Shaping a minibinder for DNA polymerase III subunit psi

A glutamate juts from a helix of the psi subunit of Vibrio tapetis DNA polymerase III, its negative charge sitting beside a patch of greasy side chains. The starting design, a helical minibinder of 67 residues, was modeled lying across both.

The target sequence, possibly one domain of the protein: MSQHPYLEEMQIDQWIIHRPDNLVYGKDTRVISLSDDCLLLLVASGIPVGNDVEFFAKVAKSFGVALSQAQFIQASALDNVEVNDSTEWIWLTGMPEAAIQAVKQRWPDKKILSSLPLNQINDNNIERRALWQQIKSYE

The starting binder: SSASLFQKGQMYSALLQHKKMKGEKDKETLEEAKEFVKKMEKQGDKSENFQNIIKIVKELIKELENQ

The two are predicted to dock like this:
Amino acid sequence: MSQHPYLEEMQIDQWIIHRPDNLVYGKDTRVISLSDDCLLLLVASGIPVGNDVEFFAKVAKSFGVALSQAQFIQASALDNVEVNDSTEWIWLTGMPEAAIQAVKQRWPDKKILSSLPLNQINDNNIERRALWQQIKSYE
Amino acid sequence: SSASLFQKGQMYSALLQHKKMKGEKDKETLEEAKEFVKKMEKQGDKSENFQNIIKIVKELIKELENQ
Repeated sequence: MSQHPYLEEMQIDQWIIHRPDNLVYGKDTRVISLSDDCLLLLVASGIPVGNDVEFFAKVAKSFGVALSQAQFIQASALDNVEVNDSTEWIWLTGMPEAAIQAVKQRWPDKKILSSLPLNQINDNNIERRALWQQIKSYE
Repeated sequence: SSASLFQKGQMYSALLQHKKMKGEKDKETLEEAKEFVKKMEKQGDKSENFQNIIKIVKELIKELENQ
């Protein structure tokens, strides 16, 4: 039987709703599936816009990722994201150290970047250099 | 999936709007956006929101090419 048109448009969100382990708390419990060509997962407070999307696109290009090969989620979705083999990079912004370490333990084979929120690093040479050092460490 | 392509369309829309406001031509970004539009069109999603984001990105590409 074909899927409901609403389910097709919101496919990831509706499939989480049918998983019983997600119904007991008030955060977004929808499973996020990454596309097969997603090379970079950005974890941030919102989708980047303005100067932040330009900065994001430039940084991603420095390690060979086009904007079309990146995908965004909020930190609250990390427990429900399904990361696939194509996703080489996970970029964590504005997350506490304990959460960063948990991501590194969960995906020890992925290249993990951590930084302040995008709007706090774009014009901050110290934070930009720290991010660059992380990228370089995976070469 | 249509959801992941829609999100990427939102990011390209934001990037192209930013380039337009700065008066910048960025041929590489324009060509990437054109290739991405082809991907979105191949998805075959007929929903209004999906079609609207395609239209927005295509219009921004046209405006940037003509400025």

That glutamate is the target's Glu54, and the patch includes Ile47, Pro48, Val49 and Leu67. In each round a script made one or two swaps in the current lead, which was at first the starting design. All structures and effects on binding here are computed estimates, and none has been tested in an experiment.

Round 1 combined K19V and E28Q. Lys19, on the binder's first helix, formed a salt bridge with the target's Glu54, while Glu28, on the second helix, paired with the target's Lys61. The combination was predicted to be severely damaging. Val19 found no steady partner, Gln28 kept only its packing against Lys61, and the binder shifted. Giving up complementary charges at both sites probably loosened its hold.

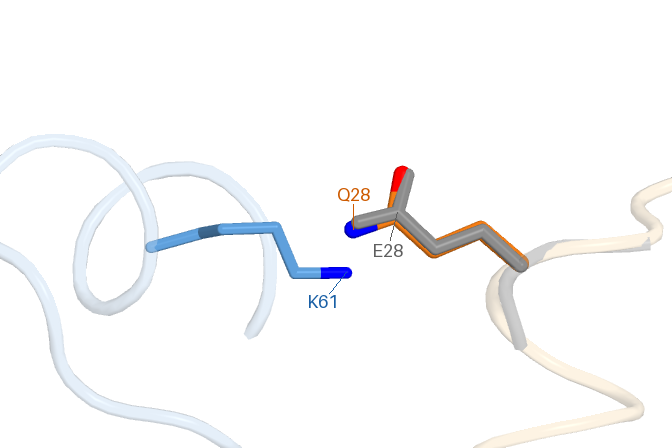
E28Q near the target's Lys61, with the old binder overlaid on the new pose, the old side chain gray, the new one orange and target residues blue. Throughout, dashed lines are the polar contacts of just the one model drawn; a bond that most other predictions lack is treated as absent in the text.

Round 2 tried Y12H with F36K. The binder's Tyr12 lay against the target's Leu67 and Ser68 and hydrogen bonded to the Ser68 backbone, and Phe36 reached Ser68 from the second helix. The predicted damage was severe, leaving no reliable placement for the binder. Trading aromatic cover on this loop for more polar groups may have been the cause.

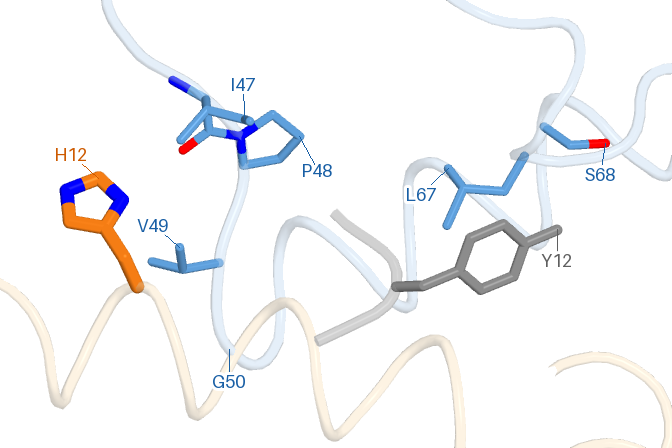
Y12H overlaid on the lead's pose, with target residues including Leu67 and Ser68.

In round 3, A14I enlarged a first-helix alanine resting on the target's Val49, and E28W replaced the partner of the target's Lys61. Together they were predicted to be very damaging, and the complex could not be modeled with confidence. Crowding near Val49 and the loss of a charge pair are both plausible explanations.

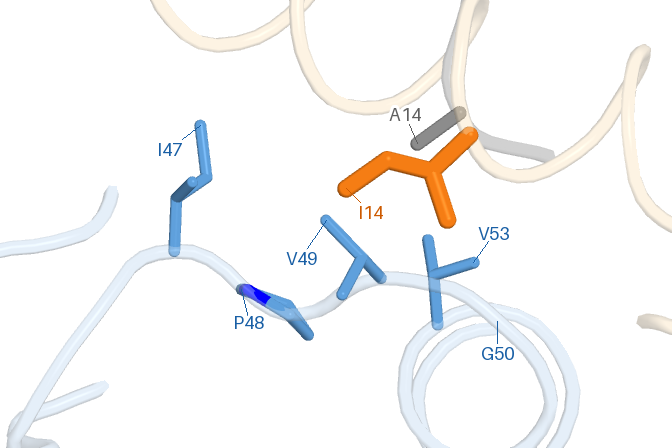
A14I overlaid on the lead's pose, with the target's Ile47 to Gly50 and Val53.

Round 4 made the single swap S4G, near the start of the first helix, where the serine only grazed the target's Ser35 and Gln71. It was predicted to be damaging. Gly4 still brushed Gln71, but the binder moved and its Glu28 stopped packing against the target's Lys61. Glycine's flexibility may have frayed the helix.

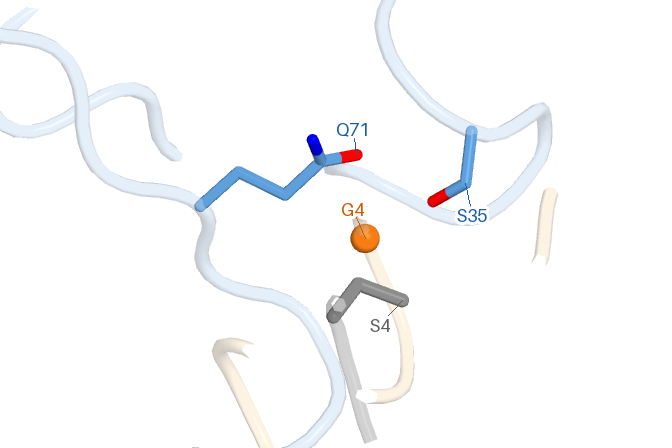
S4G beside the target's Ser35 and Gln71.

Round 5 tested Y12H alone, changing the ring that covered the target's Leu67 and Ser68. Even without F36K, it was predicted to be severely damaging and gave no dependable pose. Histidine is smaller and more polar than tyrosine, so it probably could neither cover the loop as well nor reach the same backbone partner.

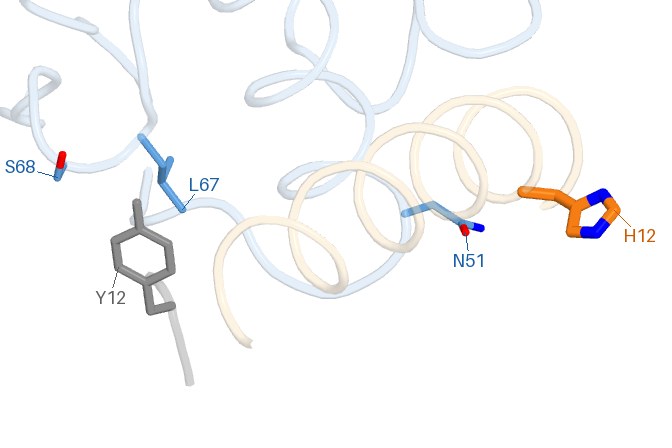
Y12H overlaid on the lead's pose, with the target's Asn51, Leu67 and Ser68.

Round 6 paired Y12F, which removed the hydroxyl from that same tyrosine, with E28R, which reversed the charge facing the target's Lys61. The prediction was damaging, though less so than for histidine. Phe12 kept the packing on Leu67 and Ser68 but lost the hydrogen bond. Arg28 put positive charge beside Lys61, and the binder's Glu32 lost its own salt bridge to that lysine. The binder's Gln7 gained contact with the target's Ile47, apparently too little to compensate.

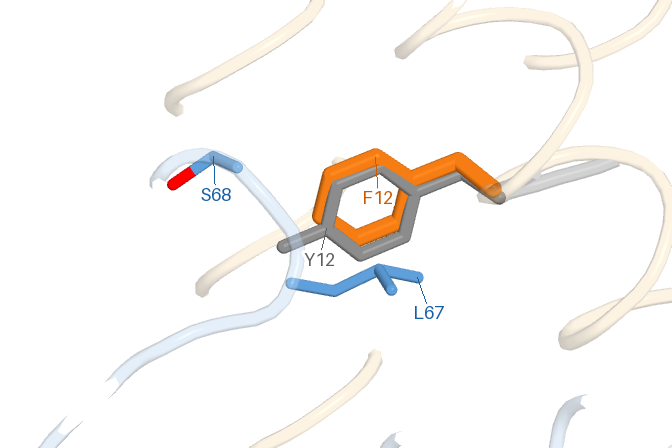
Y12F against the target's Leu67 and Ser68.

Round 7 brought K8H to the first helix. The binder's Lys8 had formed a salt bridge with the target's Asp37, hydrogen bonded to Ser35 and the Ser68 backbone, and packed on Ser68. This swap was predicted to be highly damaging. His8 held on to Ser68 and added a hydrogen bond to the Ala70 backbone, but let go of Ser35 and Asp37. A short, mostly neutral ring seems a poor substitute for a long cation here.

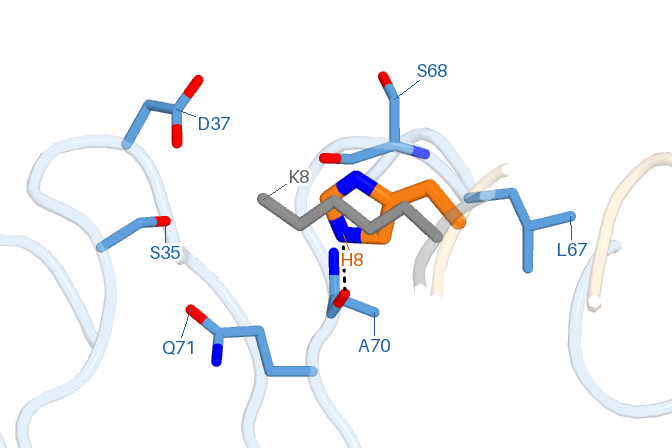
K8H among target residues including Ser35, Asp37, Ser68 and Ala70.

In round 8, E32Y replaced the other second-helix glutamate paired with the target's Lys61. Severe damage was predicted, and no convincing complex emerged. Tyrosine removed the negative charge and added bulk, either of which could have unsettled this edge of the interface.

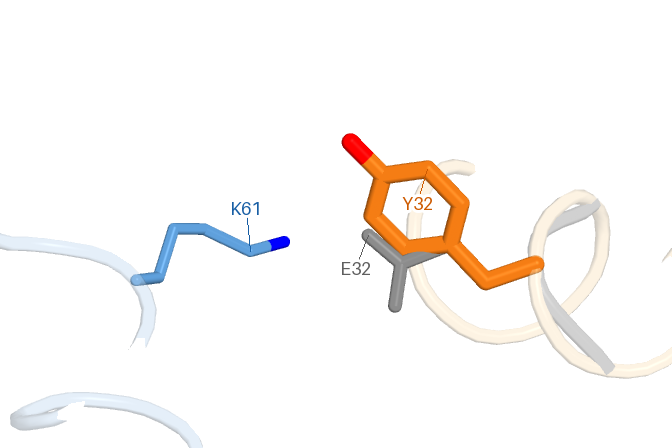
E32Y overlaid on the lead's pose, near the target's Lys61.

Round 9 tried A3L at the tip of the first helix, where the alanine had no lasting contact with the target. It was predicted to be strongly damaging. Leu3 found no partner either, the pose changed, and the binder's Gln7 stopped packing on the target's Phe72. The contacts do little to explain so large an effect.

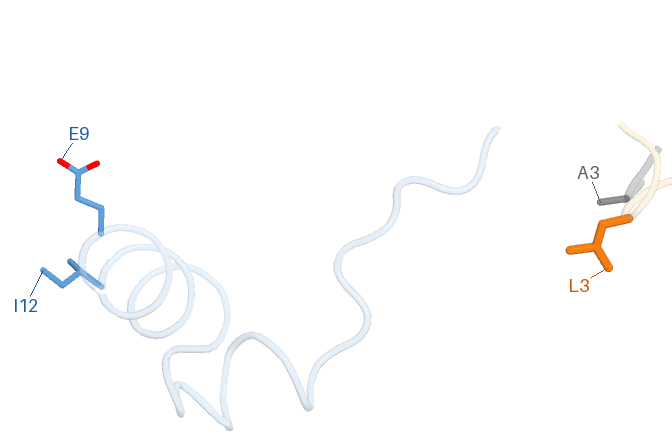
A3L with the target's Glu9 and Ile12.

Round 10 made K19E, reversing the charge of a lysine bridged to the target's Glu54. The model rated this as damaging. Glu19 made no steady contact and the binder shifted. Valine had also left this position unpartnered, which suggests that lysine's charge and reach were useful.

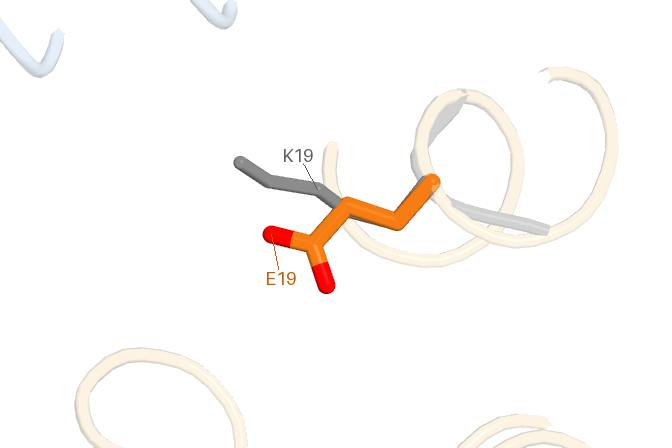
K19E, with the old binder overlaid on the new pose and no target residue close enough to draw.

Round 11 introduced H18V on the first helix. The histidine had packed against the target's Gly50, Asn51 and Glu54 and hydrogen bonded to Asn51 and Glu54. The swap was predicted to be advantageous, and this variant became the current lead. Val18 kept the packing on Gly50 and Glu54 with none of the hydrogen bonds. Perhaps a compact side chain fitted better, and those bonds had been worth little more than the bonds to water they replaced.

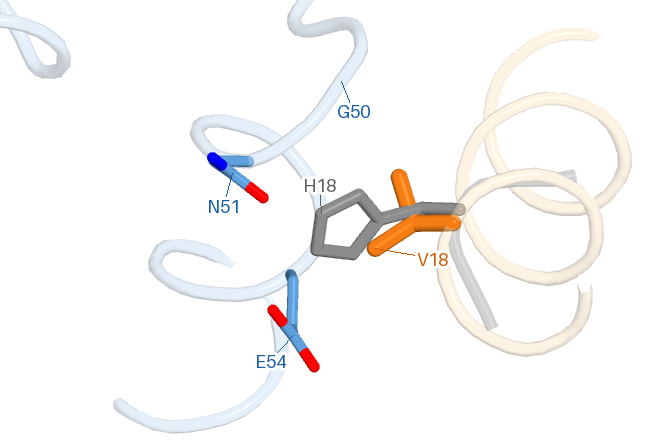
H18V beside the target's Gly50, Asn51 and Glu54.

Round 12 changed the middle of the first helix with M11K and L15Y. Met11 nestled against the target's Ile47, Pro48 and Leu67, and Leu15 touched Val53 and Glu54. The pair was predicted to be severely damaging, with no trustworthy pose. Burying a charge in the greasy patch would be costly, although the larger tyrosine may also have crowded the site.

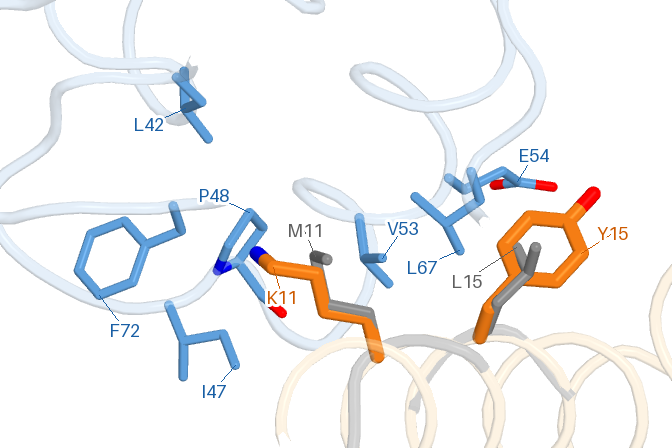
M11K and L15Y overlaid on the lead's pose, with target residues including Ile47, Pro48, Val53, Glu54 and Leu67.

Round 13 joined S4Q to Q7L. Ser4 skimmed the target's Ser35 and Gln71, while Gln7 packed on Phe72 and hydrogen bonded to its backbone. The predicted effect was damaging. In a shifted pose, Gln4 met the target's Gln71, and Leu7 left Phe72 for the target's Met10 and Ile47. The binder's Lys8 lost Ser35 and Asp37, and its Gln10 lost Ile47. New hydrogen bonds, from Lys8 to the target's Ala70 backbone and from the binder's Asn49 to the target's His4, apparently did not make up for these losses.

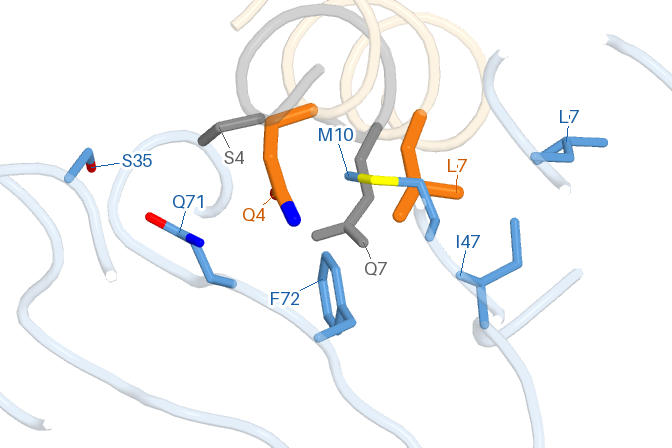
Q7L and S4Q with target residues including Met10, Ile47, Gln71 and Phe72.

Round 14 combined V18A with K22L. Val18 sat on the target's Gly50 and Glu54, and Lys22, late in the first helix, formed a salt bridge with Glu54. Heavy damage was predicted, and the binder's placement became uncertain. Thinner packing and a missing charge could each have weakened the hold around that glutamate.

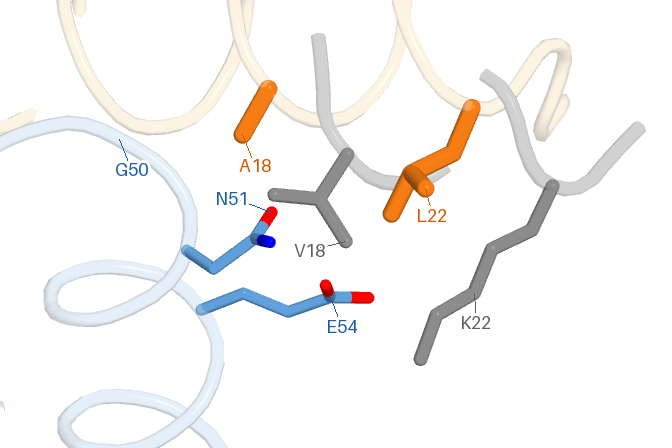
V18A and K22L with the target's Gly50, Asn51 and Glu54.

Round 15 tried Q10M and A14S, at first-helix positions touching the target's Ile47 and Val49, respectively. The pair was predicted to be advantageous and joined Val18 in the current lead. The binder's Met10 spread across the target's Ile12, Ile16 and Ile47. Ser14 stayed on Val49 and added a hydrogen bond to the Gly50 backbone, while the binder's Leu15 lost contact with Val53. Both the wider hydrophobic contact and the new bond could have helped, and neither swap was tested alone.

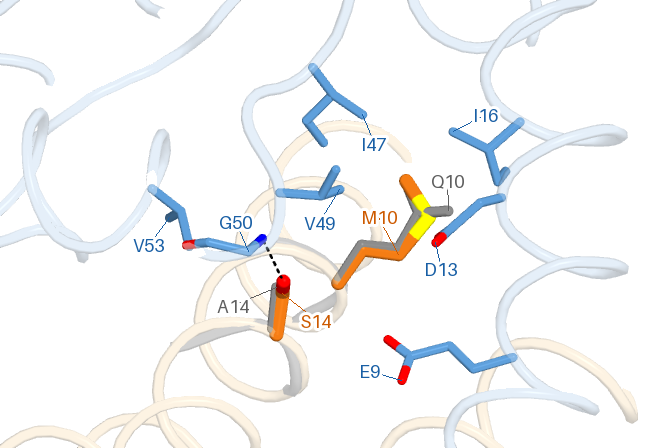
Q10M and A14S, with the old binder overlaid on the new pose and target residues including Ile16, Ile47, Val49 and Gly50.

Round 16 made E32A. In the current lead, this glutamate only brushed the target's Lys61, Ala66 and Leu67. Its removal was predicted to be severely damaging. Ala32 had no steady contact, the pose moved, and the binder's Glu28 no longer packed on Lys61. Since a larger and a smaller replacement both fared badly, the negative charge may have mattered even without a firm salt bridge.

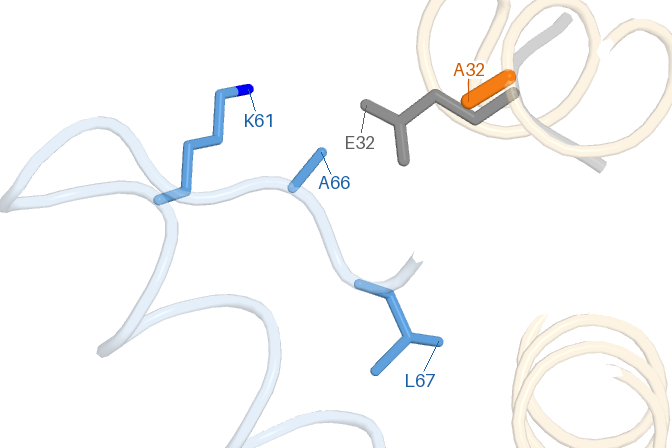
E32A near the target's Lys61, Ala66 and Leu67.

Round 17 paired Y12T with L15I, replacing the tyrosine on the target's Leu67 and Ser68 and the leucine against Glu54. These swaps were predicted to be very damaging and yielded no credible pose. Threonine has a hydroxyl but lacks tyrosine's reach and broad face. Both new residues also branch close to the backbone, which may have strained the helix.

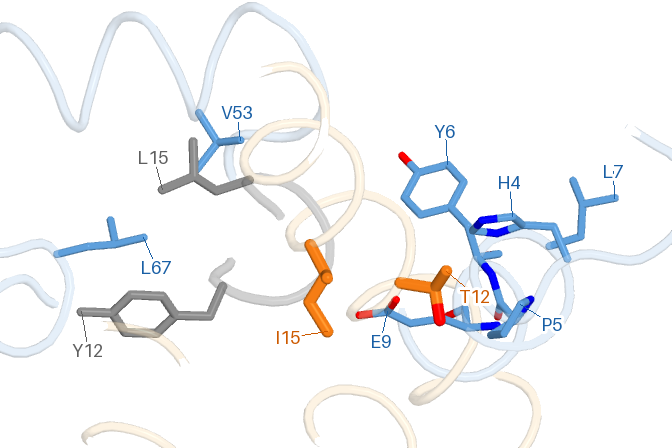
L15I and Y12T overlaid on the lead's pose, with target residues including Val53 and Leu67.

In round 18, K22P and K39M replaced lysines that formed salt bridges with the target's Glu54 and Asp37, the latter from the second helix. The predicted result was severe damage, with no settled binding position. Neither replacement is charged, and proline may also have disrupted the end of the first helix.

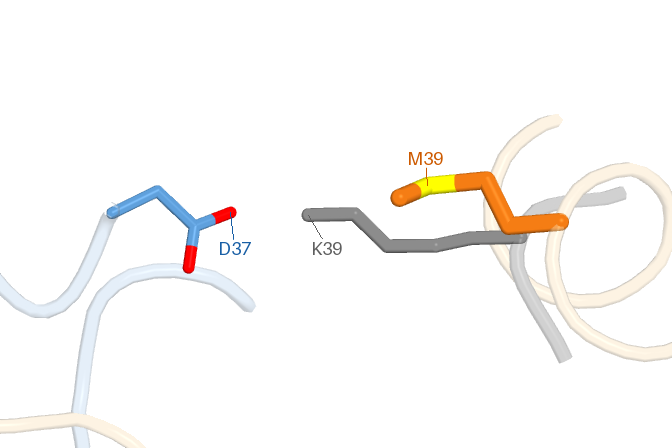
K39M overlaid on the lead's pose, near the target's Asp37.

Round 19 made S13A on the first helix and K42A on the second, where neither original residue touched the target steadily. The pair was predicted to be advantageous and became the current lead. Ala13 just grazed the target's Ile12, and Ala42 made no steady contact. The binder settled differently, however, bringing its Ala3 onto the target's Tyr25, Phe6 onto Arg19 and Gln7 onto Val24, while Gln7 left Ile47. Alanine favors helices, so the benefit may have come indirectly from a steadier scaffold.

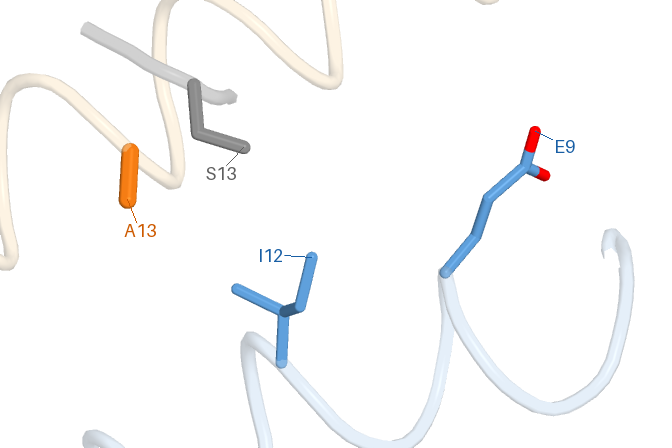
S13A near the target's Glu9 and Ile12.

That design was the best overall, carrying H18V, Q10M, A14S, S13A and K42A. It had a confidently modeled interface and a large predicted advantage over the start.

Its sequence: SSASLFQKGMMYASLLQVKKMKGEKDKETLEEAKEFVKKMEAQGDKSENFQNIIKIVKELIKELENQ

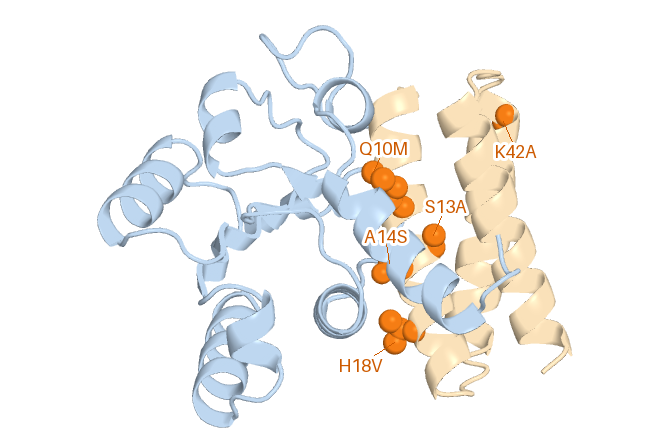
The final complex, with the target pale blue, the binder pale orange and side chains that differ from the start as orange spheres.

For this target, the predictions favor a first helix that lays hydrophobic side chains along the greasy patch. In the best design, the binder's Met11 covered the target's Ile47, Pro48, Val53 and Leu67, while its Phe6 and Met10 extended the interface to Trp15 and Arg19. Tyrosine was the preferred residue at binder position 12, where it offered both a broad ring and a hydrogen bond to the target's Ser68 backbone. Near the target's Gly50, the models favor compact residues, with valine at 18 and, on paired evidence, serine at 14.

Around that core, the predictions favor matching polarity and charge: binder Gln7 for the target's Phe72 backbone, Lys8 and Lys39 for Asp37, Lys19 and Lys22 for Glu54, and Glu28 and Glu32 near Lys61. The evidence is most direct for Lys8, Lys19 and Glu32, which were swapped alone. The models argue against removing or reversing those charges, shrinking Tyr12, or putting glycine at 4 or leucine at 3. More tentatively, they disfavor charge at 11, bulk at 14 and proline at 22.